User: The target is general secretion pathway protein C from Vibrio, possibly one domain of it.
Target sequence: MPQFEDKVDAIREAIARNPQEIFQYVRLSQVKRDDKVLGYRVSPGKDPALFESIGLQDGDMAVALNGLDLTDPNVMNTLFQSMNEMTEMSLTVERDGQQHDVYIQF
Starting antibody Fv, each chain numbered sequentially: VH: QVQLVESGGGSVQPGRSLRLSCEASGFSIDDTDSHWVRQPPGKGLEWVSSINGVGGITAYADSVKGRFTISRDNARNSLYLQMNSLRLEDTAFYYCAKDVFSKDYPGPGFAYWGQGTLVTVSS VL: QSVLTQPPSASGTPGQRVTISCSGSSSNIGSNYVYWYQQLPGTAPKLLIYRTNRRPSGVPDRFSGSRSGTSASLAISGLRSEDEADYYCAAEDSSGLFVYVFGTGTKVTVL

The predicted pose of the binder on its target:
Amino acid sequence: MPQFEDKVDAIREAIARNPQEIFQYVRLSQVKRDDKVLGYRVSPGKDPALFESIGLQDGDMAVALNGLDLTDPNVMNTLFQSMNEMTEMSLTVERDGQQHDVYIQF
Amino acid sequence: QVQLVESGGGSVQPGRSLRLSCEASGFSIDDTDSHWVRQPPGKGLEWVSSINGVGGITAYADSVKGRFTISRDNARNSLYLQMNSLRLEDTAFYYCAKDVFSKDYPGPGFAYWGQGTLVTVSS
Amino acid sequence: QSVLTQPPSASGTPGQRVTISCSGSSSNIGSNYVYWYQQLPGTAPKLLIYRTNRRPSGVPDRFSGSRSGTSASLAISGLRSEDEADYYCAAEDSSGLFVYVFGTGTKVTVL
Repeated sequence: MPQFEDKVDAIREAIARNPQEIFQYVRLSQVKRDDKVLGYRVSPGKDPALFESIGLQDGDMAVALNGLDLTDPNVMNTLFQSMNEMTEMSLTVERDGQQHDVYIQF
Repeated sequence: QVQLVESGGGSVQPGRSLRLSCEASGFSIDDTDSHWVRQPPGKGLEWVSSINGVGGITAYADSVKGRFTISRDNARNSLYLQMNSLRLEDTAFYYCAKDVFSKDYPGPGFAYWGQGTLVTVSS
Repeated sequence: QSVLTQPPSASGTPGQRVTISCSGSSSNIGSNYVYWYQQLPGTAPKLLIYRTNRRPSGVPDRFSGSRSGTSASLAISGLRSEDEADYYCAAEDSSGLFVYVFGTGTKVTVL
């Protein structure tokens, strides 16, 4: 039987080969007010083992990645272009009015 | 009020093309994932294609890869399915569908559906 | 592309419990959330169950979902005449990014 940790390791290896695969496991929905992006609500995608292992909770709102402000559309475009070069991600989420950093190493 | 309305269906001969449209209202087309699902008359549902809301990543069923292209136009708040090289087995009602992420629905699932548009491929 | 297997039909009398099976593989049901859709005659499908066993707001608690291994099940308790419809399971499939598969569908008849 593959253990929970073995399954997570296999997913992390797949993301390391192609970082865009993370979007299969962490789904994003844009949150706006008056045409301004406030952040991206996250939820589990397929095979929720990764989502649970990295400390995300349903309803977290992602506001920064590696310290870069996700609410800025120029930053978001640049991040998509550079994702193939990332070896780790530090996601800042808002949860219950407070910020939390969630770390993902490939 | 959230609404999805499909259009562009019709009758065509094999090998021809059609373009389906799905106009969204009450939300932005790119705020969550969007999908095309088809249903041959009297038969079951078949997933056709999806486009990721944030990154614009596309996916296709094997039966349509290379022939169908999903796209969206955020300015028109619309989703499209370009269907080339149509075959008899592509005859179906085509639905557009959309995920909803909210406090009431905090996960993926095709929560909004249009009413479908019929595509008939016959010689 | 794979397909999830469902019985073509199921039936019960009002008040009975009806269950619908959905058989898949390790790449879909075995690893991913299962969804259920209800399709009343002549209408678009409606999301009935998401994330394997959760109900959207407005769906009665007599509908429940479960998963065991590579199979999933929808249960309808207290069967009512308005439950007469086609029911489809669905899941993501790990064969690719954002890939989905639907079940073959089950027609539920209320006798």
Nothing discussed here has been tested in the laboratory; the structures and the binding outcomes alike are model predictions. Take the light-chain swap Y33R first, in CDR-L1. Is binding to the target better or worse with it?

Reply: Worse, by prediction, so the starting design stays as the template. Tyr33 offers an aromatic ring with a hydroxyl group, while arginine offers a long, positively charged chain. The model doesn't place either version on the target with confidence, so there are no reliable contacts to compare, and the reason stays open.

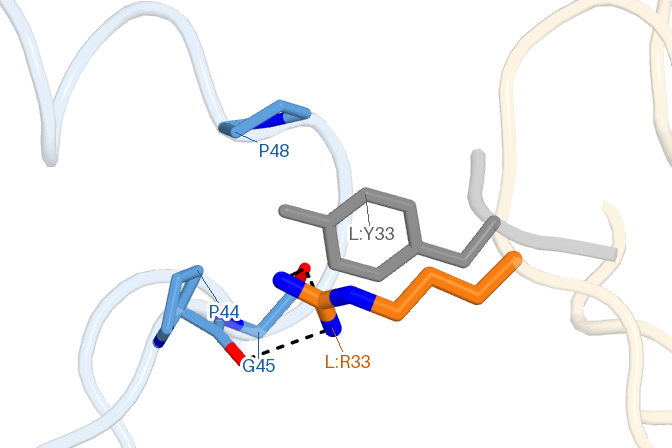
Light-chain Y33R, with the old side chain in gray, the new one in orange and the target's Pro44, Gly45 and Pro48 in blue. Here and below, any dashes link polar atoms that lie close in one sampled model; the discussion ignores those that don't recur across predictions.

User: Next, light-chain F98G, in CDR-L3. What happens to binding if we go with that?

Reply: Binding is predicted to get weaker, and the template is unchanged. The swap removes a whole aromatic side chain and leaves only a hydrogen. Losing that greasy surface is a plausible cause, but this is an inference from chemistry alone, because neither version has a dependable placement on the target.

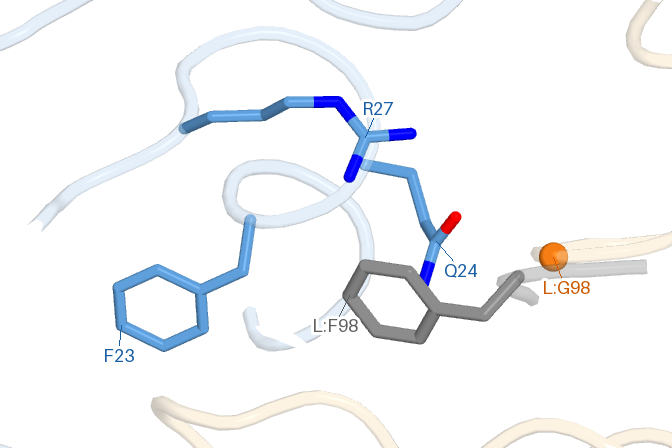
Light-chain F98G, with the target's Phe23, Gln24 and Arg27.

User: Light-chain G30D puts a charged side chain in CDR-L1 where there was none. Is it predicted to strengthen or weaken binding?

Reply: Predicted to weaken it, so Gly30 stays. Aspartate adds bulk and a negative charge, and glycine's flexibility is lost. Which of these matters can't be read from the model, since the binding pose is uncertain both before and after the swap.

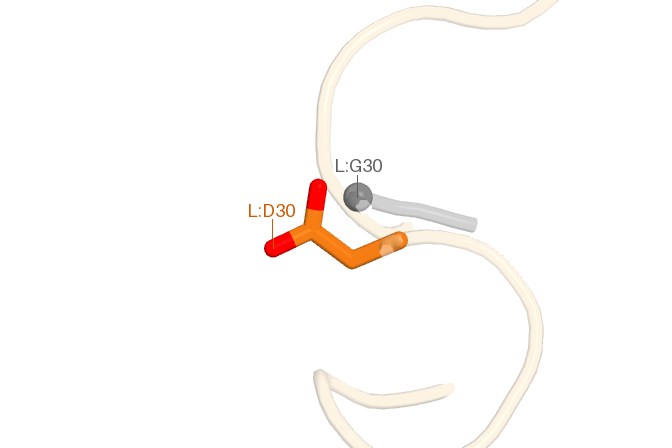
Light-chain G30D, with no target residue close enough to be drawn.

User: Two positions along in the same loop, what is the expected outcome of light-chain N32D relative to the template?

Reply: Likely improved, and N32D is carried into the template. The binder now has a confident predicted pose, in which Asp32 lies against the target's Lys46 and its side chain hydrogen-bonds to the backbone of Asp47. Asparagine and aspartate are close in size, so the new negative charge beside a positive lysine may be what helps in this setting. The earlier pose was too uncertain for a direct before-and-after comparison.

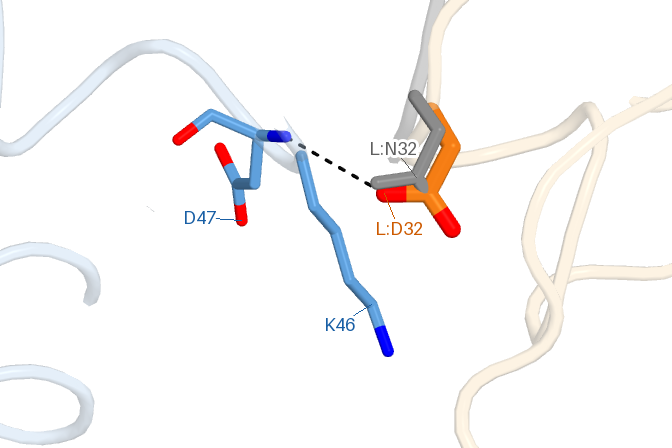
Light-chain N32D, with the target's Lys46 and Asp47.

User: Now a triple variant: heavy-chain T32Y and I57R with light-chain Y33G. Is binding better or worse?

Reply: Much worse, according to the prediction, and none of the three is kept. In the template, heavy-chain Thr32 (CDR-H1) rests on the target's Ser29, heavy-chain Ile57 (CDR-H2) on Gln20, and light-chain Tyr33 against Pro44, Gly45 and Pro48. The variant has no reliable pose, so the fate of those contacts is unknown. The swaps came together, so the drop can't be assigned to any one of them.

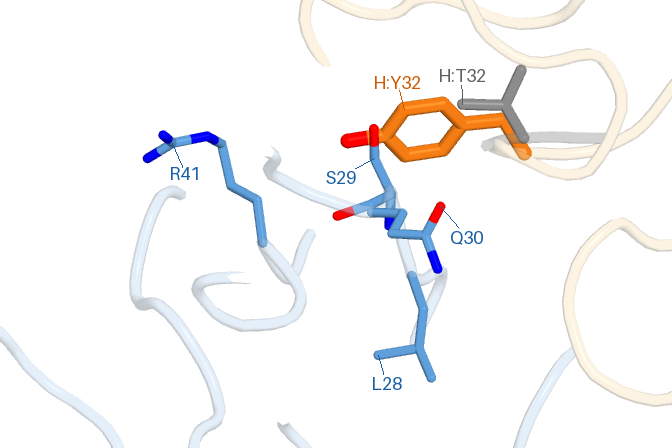
Heavy-chain T32Y, with the variant laid onto the earlier design's pose and the target's Leu28, Ser29, Gln30 and Arg41.

User: What happens to binding with heavy-chain S28W, in CDR-H1?

Reply: Nothing much; it is predicted to stay roughly the same, and the template keeps Ser28. The serine hydrogen-bonds to the target's Lys32. Tryptophan gives that up and instead lies over Lys32 and Asp35. A polar contact has been exchanged for a broader one, and the two may simply balance.

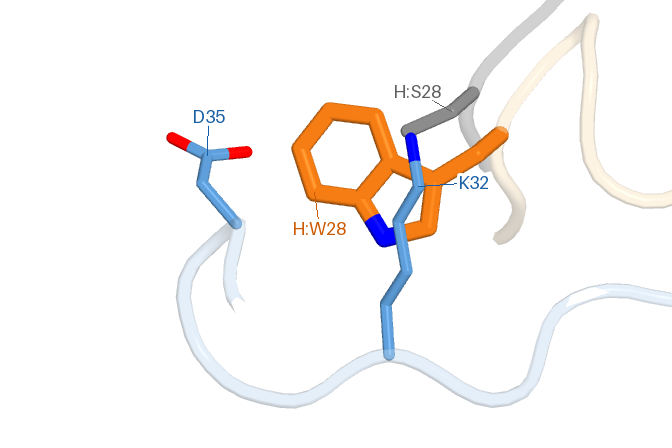
Heavy-chain S28W, with the target's Lys32 and Asp35.

User: Back to light-chain position 98, this time F98K. Would that strengthen or weaken binding?

Reply: Predicted to weaken it, by a large margin, so Phe98 stays. With the template now confidently posed, its role is visible: the ring nestles among the target's Phe23, Gln24 and Arg27, and its backbone hydrogen-bonds to Gln24. The lysine variant has no trustworthy pose. Loss of the aromatic ring is a likely cause, which would also fit the weaker glycine variant.

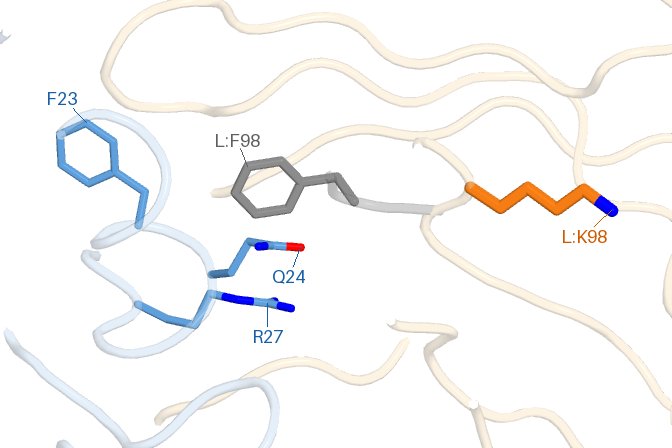
Light-chain F98K, with the variant laid onto the earlier design's pose and the target's Phe23, Gln24 and Arg27.

User: And heavy-chain D99G, in CDR-H3? What is the expected outcome against the template?

Reply: Likely impaired, so Asp99 is retained. Asp99 forms a salt bridge with the target's Arg27. Glycine has no side chain with which to replace it, and the variant's pose is no longer confident. Losing a favorable charge pair is the simplest inferred explanation.

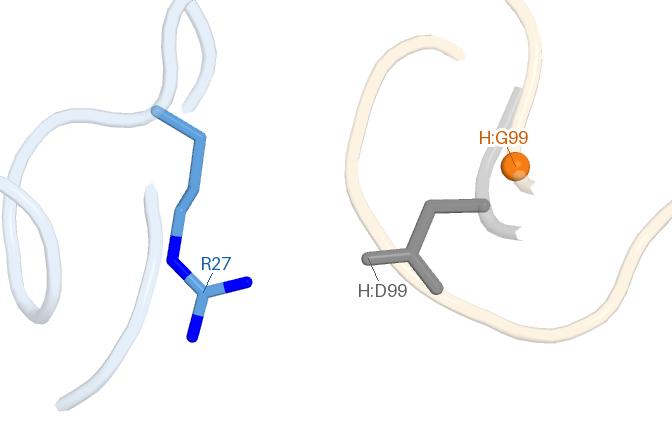
Heavy-chain D99G, with the target's Arg27.

User: Heavy-chain G55W goes the other way, from no side chain to the largest one, in CDR-H2. Better or worse?

Reply: Better, the model predicts, and G55W joins the template. Gly55 makes no lasting contact. Trp55 reaches a greasy patch on the target formed by Phe23, Leu28, Met76 and Phe80, which is a natural match for a large aromatic ring. Nearby, heavy-chain Asp30 gains a hydrogen bond to Gln30 and a salt bridge with Lys32, and Ile57 now meets Phe80. In exchange, Asp31 leaves Gln30 and Thr32 leaves Ser29.

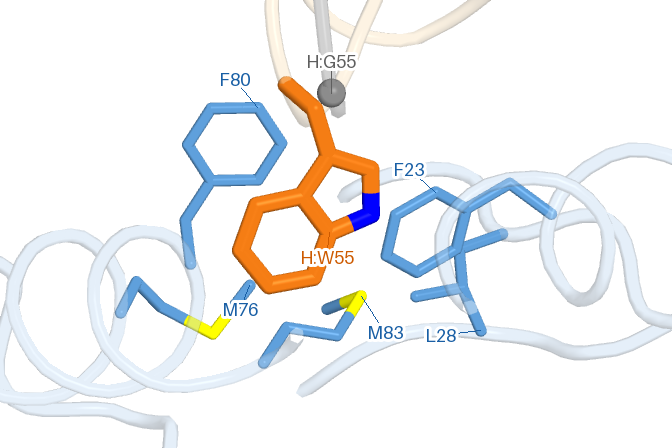
Heavy-chain G55W, with the target's Phe23, Leu28, Met76, Phe80 and Met83.

User: What does light-chain N53S, in CDR-L2, do to binding?

Reply: Very little; predicted binding is about unchanged, and Asn53 stays in the template. Neither side chain makes a lasting contact with the target, which fits the flat result. The neighboring light-chain Arg54 does pick up a salt bridge with the target's Asp58, but without any predicted benefit overall.

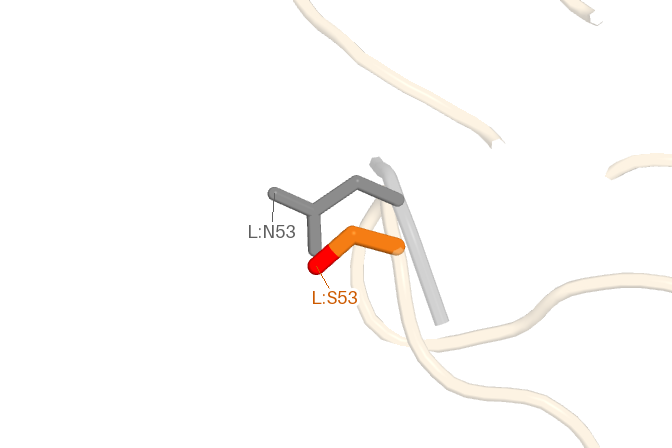
Light-chain N53S, with no target residue close enough to be drawn.

User: Now three light-chain swaps together: D32N, which undoes the earlier change, T52V in CDR-L2 and Y100D in CDR-L3. Stronger or weaker?

Reply: Predicted to be much stronger, and all three enter the template. The direct contacts don't explain why. Residue 32 lies against the target's Lys46 as either aspartate or asparagine, residue 52 makes no lasting contact either way, and Y100D actually gives up a hydrogen bond to Arg27. The gains are on the heavy chain: the backbones of Asp31 and Pro106 hydrogen-bond to Ser29 and Ser43, and Pro108 settles on Arg27. The result belongs to the trio, though it does show that a negative charge at light-chain 32 isn't essential.

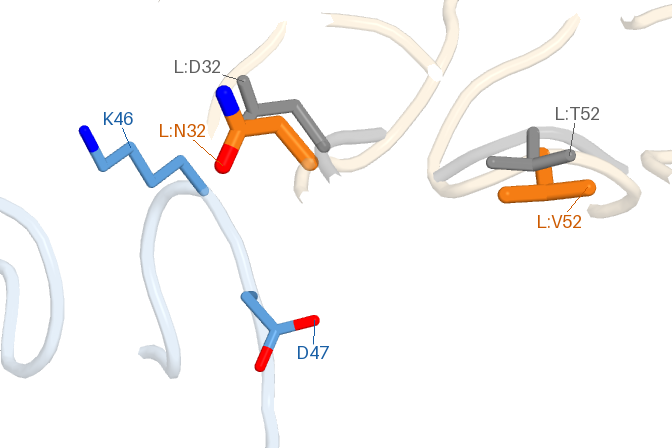
Light-chain D32N and T52V, with the target's Lys46 and Asp47.

User: Next is a pair in CDR-H3: heavy-chain V100A/Y105L. How should it compare with the template?

Reply: Likely improved, so both swaps are carried forward. Each puts a smaller side chain in place of a larger one, yet neither position holds a lasting contact with the target before or after. What changes is nearby: heavy-chain Asp31 gains a salt bridge with Lys32, and Pro106 comes to rest on Asp58. Any effect of the pair on binding would therefore be indirect, and the model doesn't separate the two.

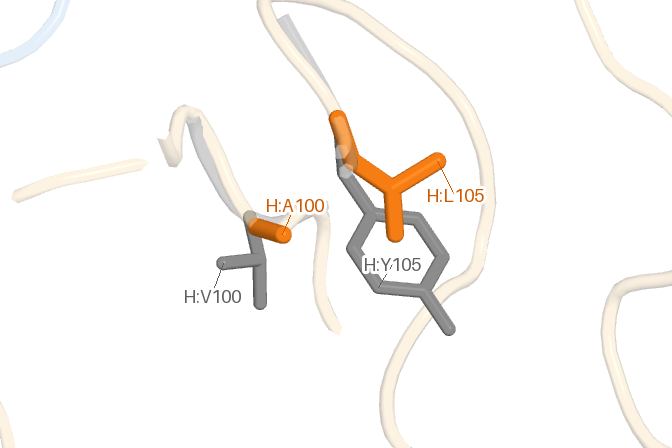
Heavy-chain V100A and Y105L, with no target residue close enough to be drawn.

User: Suppose heavy-chain W55G is combined with light-chain Y33F. Is binding better or worse?

Reply: Far worse, by prediction, and the template is unchanged. Trp55 covers Phe23, Leu28, Met76 and Phe80, whereas Gly55 only grazes Phe80. Heavy-chain Ile57 also leaves Phe23 and Phe80. Phe33, by contrast, keeps its backbone hydrogen bond with Lys46 and touches more of the target than Tyr33 did, from Pro44 through Pro48. Losing the tryptophan is the likelier cause, given the gain when G55W was made alone, but the pair doesn't prove it.

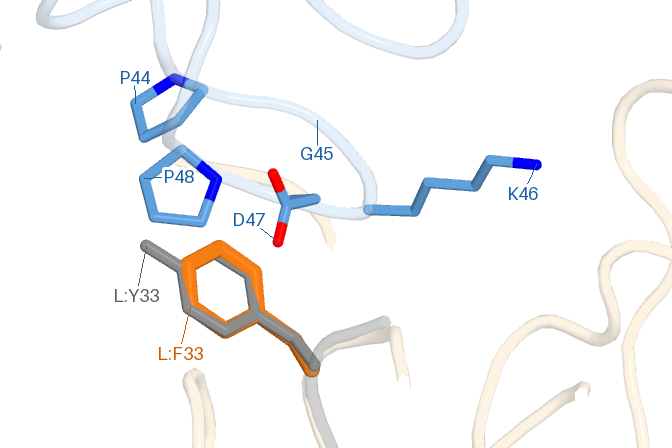
Light-chain Y33F, with the target's Pro44, Gly45, Lys46, Asp47 and Pro48.

User: What about the light-chain triple R51I/L97Q/F98D?

Reply: Binding is predicted to become much weaker, and the template keeps all three original residues. Arg51 sits on Pro44 and forms a salt bridge with Asp58; isoleucine, with no charge, just brushes Pro44. Leu97 lies across Gln20, Glu21 and Gln24, while Gln97 has only a slight touch on Lys46. Asp98 keeps a hydrogen bond to Gln24 but loses the contacts of the phenylalanine ring with Phe23 and Arg27. Heavy-chain Asp99 does gain a salt bridge with Arg27, which evidently isn't enough. The shares of the three swaps can't be separated here.

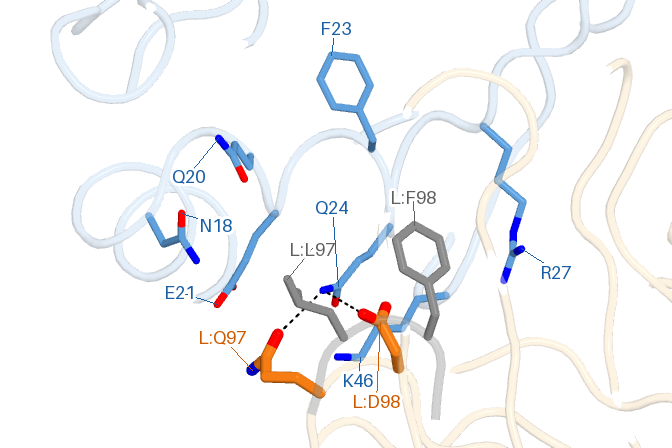
Light-chain F98D and L97Q, with the target's Asn18, Gln20, Glu21, Phe23, Gln24, Arg27 and Lys46.

User: Then take position 97 alone: light-chain L97D. Stronger or weaker?

Reply: Predicted to be far weaker, so Leu97 stays. Aspartate loses the leucine's contacts with Gln20, Glu21 and Gln24 and makes no lasting ones of its own. Replacing a greasy side chain with a charged one probably costs the packing here. Other contacts go too, including light-chain Ser94's hydrogen bond to Lys46 and heavy-chain Phe101's contact with Arg27.

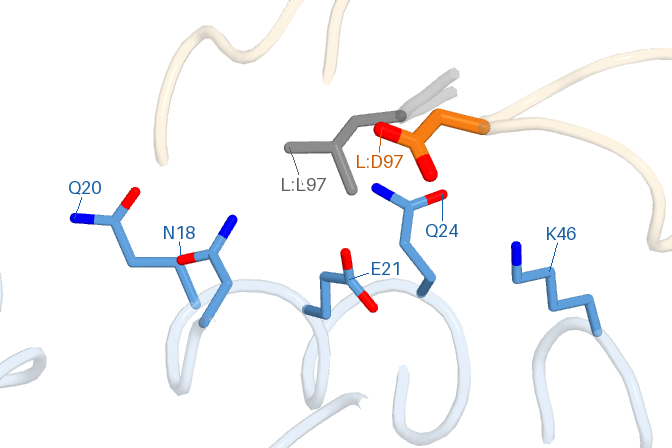
Light-chain L97D, with the target's Asn18, Gln20, Glu21, Gln24 and Lys46.

User: What outcome is expected for heavy-chain W55G/P108M relative to the template?

Reply: Likely impaired, and severely, so neither swap is kept. Gly55 again has only a faint contact with Phe80 in place of the tryptophan's broad one. Pro108, in CDR-H3, rests on Arg27 and Gly45, and Met108 holds neither. Heavy-chain Asp30 also loses its hydrogen bonds to Gln30. Loss of the large aromatic ring probably contributes, but how much P108M adds is unresolved.

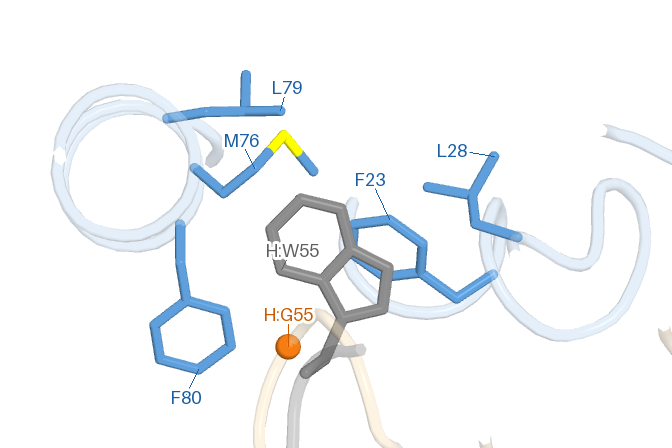
Heavy-chain W55G, with the target's Phe23, Leu28, Met76, Leu79 and Phe80.

User: And light-chain N32D/R51H, which brings Asp32 back alongside a new residue at 51. Better or worse?

Reply: Far worse, the model predicts, and the template stands. Asp32 still lies against Lys46, much as Asn32 does. The clearer change is at 51, where arginine's salt bridge with Asp58 and its contact with Pro44 shrink to light touches from histidine. A weakened charge pair is a reasonable inference, though the two swaps weren't separated.

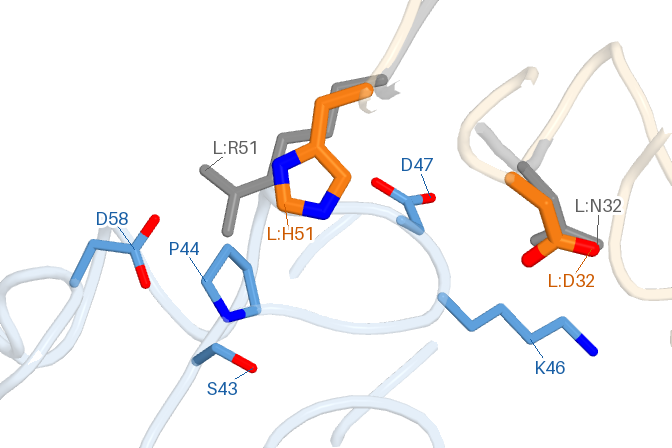
Light-chain R51H and N32D, with the target's Ser43, Pro44, Lys46, Asp47 and Asp58.

User: Which design comes out best overall, and how does it differ from the start?

Reply: The template left after V100A/Y105L does, and it is predicted to bind far better than the starting design. It carries heavy-chain G55W, V100A and Y105L and light-chain T52V and Y100D. Light-chain position 32 is asparagine again, as it was at the start.
Best design: VH: QVQLVESGGGSVQPGRSLRLSCEASGFSIDDTDSHWVRQPPGKGLEWVSSINGVWGITAYADSVKGRFTISRDNARNSLYLQMNSLRLEDTAFYYCAKDAFSKDLPGPGFAYWGQGTLVTVSS VL: QSVLTQPPSASGTPGQRVTISCSGSSSNIGSNYVYWYQQLPGTAPKLLIYRVNRRPSGVPDRFSGSRSGTSASLAISGLRSEDEADYYCAAEDSSGLFVDVFGTGTKVTVL

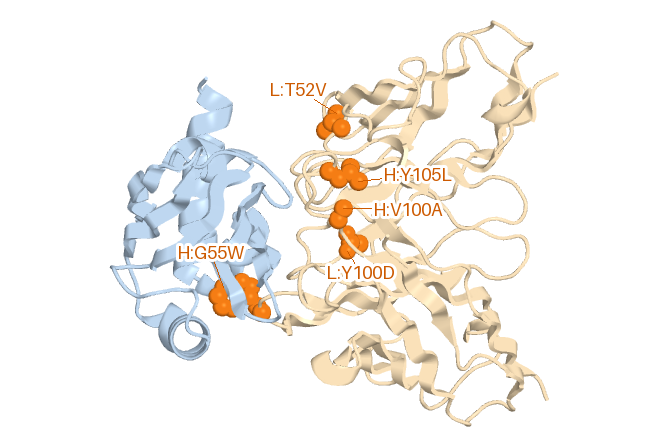
The whole final complex, with the target in pale blue, the binder in pale orange and the side chains that differ from the start as orange spheres.

User: So what does this target want from a binder?

Reply: The predictions favor greasy side chains at three positions. Heavy-chain 55 wants a large aromatic: tryptophan covers Phe23, Leu28, Met76 and Phe80, it helped when added alone, and both variants that returned it to glycine fell sharply. Light-chain 98 wants phenylalanine; glycine and lysine each did worse alone, and aspartate did so within a triple. Light-chain 97 wants leucine over Gln20, Glu21 and Gln24, so avoid aspartate there and probably glutamine.

Around that core, the predictions favor matching charges. Heavy-chain Asp30 and Asp31 pair with Lys32, while heavy-chain Asp33 and light-chain Glu92 pair with Arg27, although none of these four was varied. Heavy-chain Asp99 mattered in an earlier template but makes no listed contact in the final one. Light-chain Arg51 pairs with Asp58, and both variants that replaced it did much worse, though always alongside other swaps.

At light-chain 33, keep tyrosine and avoid arginine; glycine and phenylalanine were tried only in combinations. Keep glycine at light-chain 30, where aspartate did worse for no visible reason. Light-chain 32 is unsettled: aspartate helped early, yet the best design has asparagine. Heavy-chain 28 and light-chain 53 seem tolerant of the swaps tried. The gains from light-chain D32N/T52V/Y100D and heavy-chain V100A/Y105L are best treated as belonging to each set, since no single swap in either was isolated in that setting.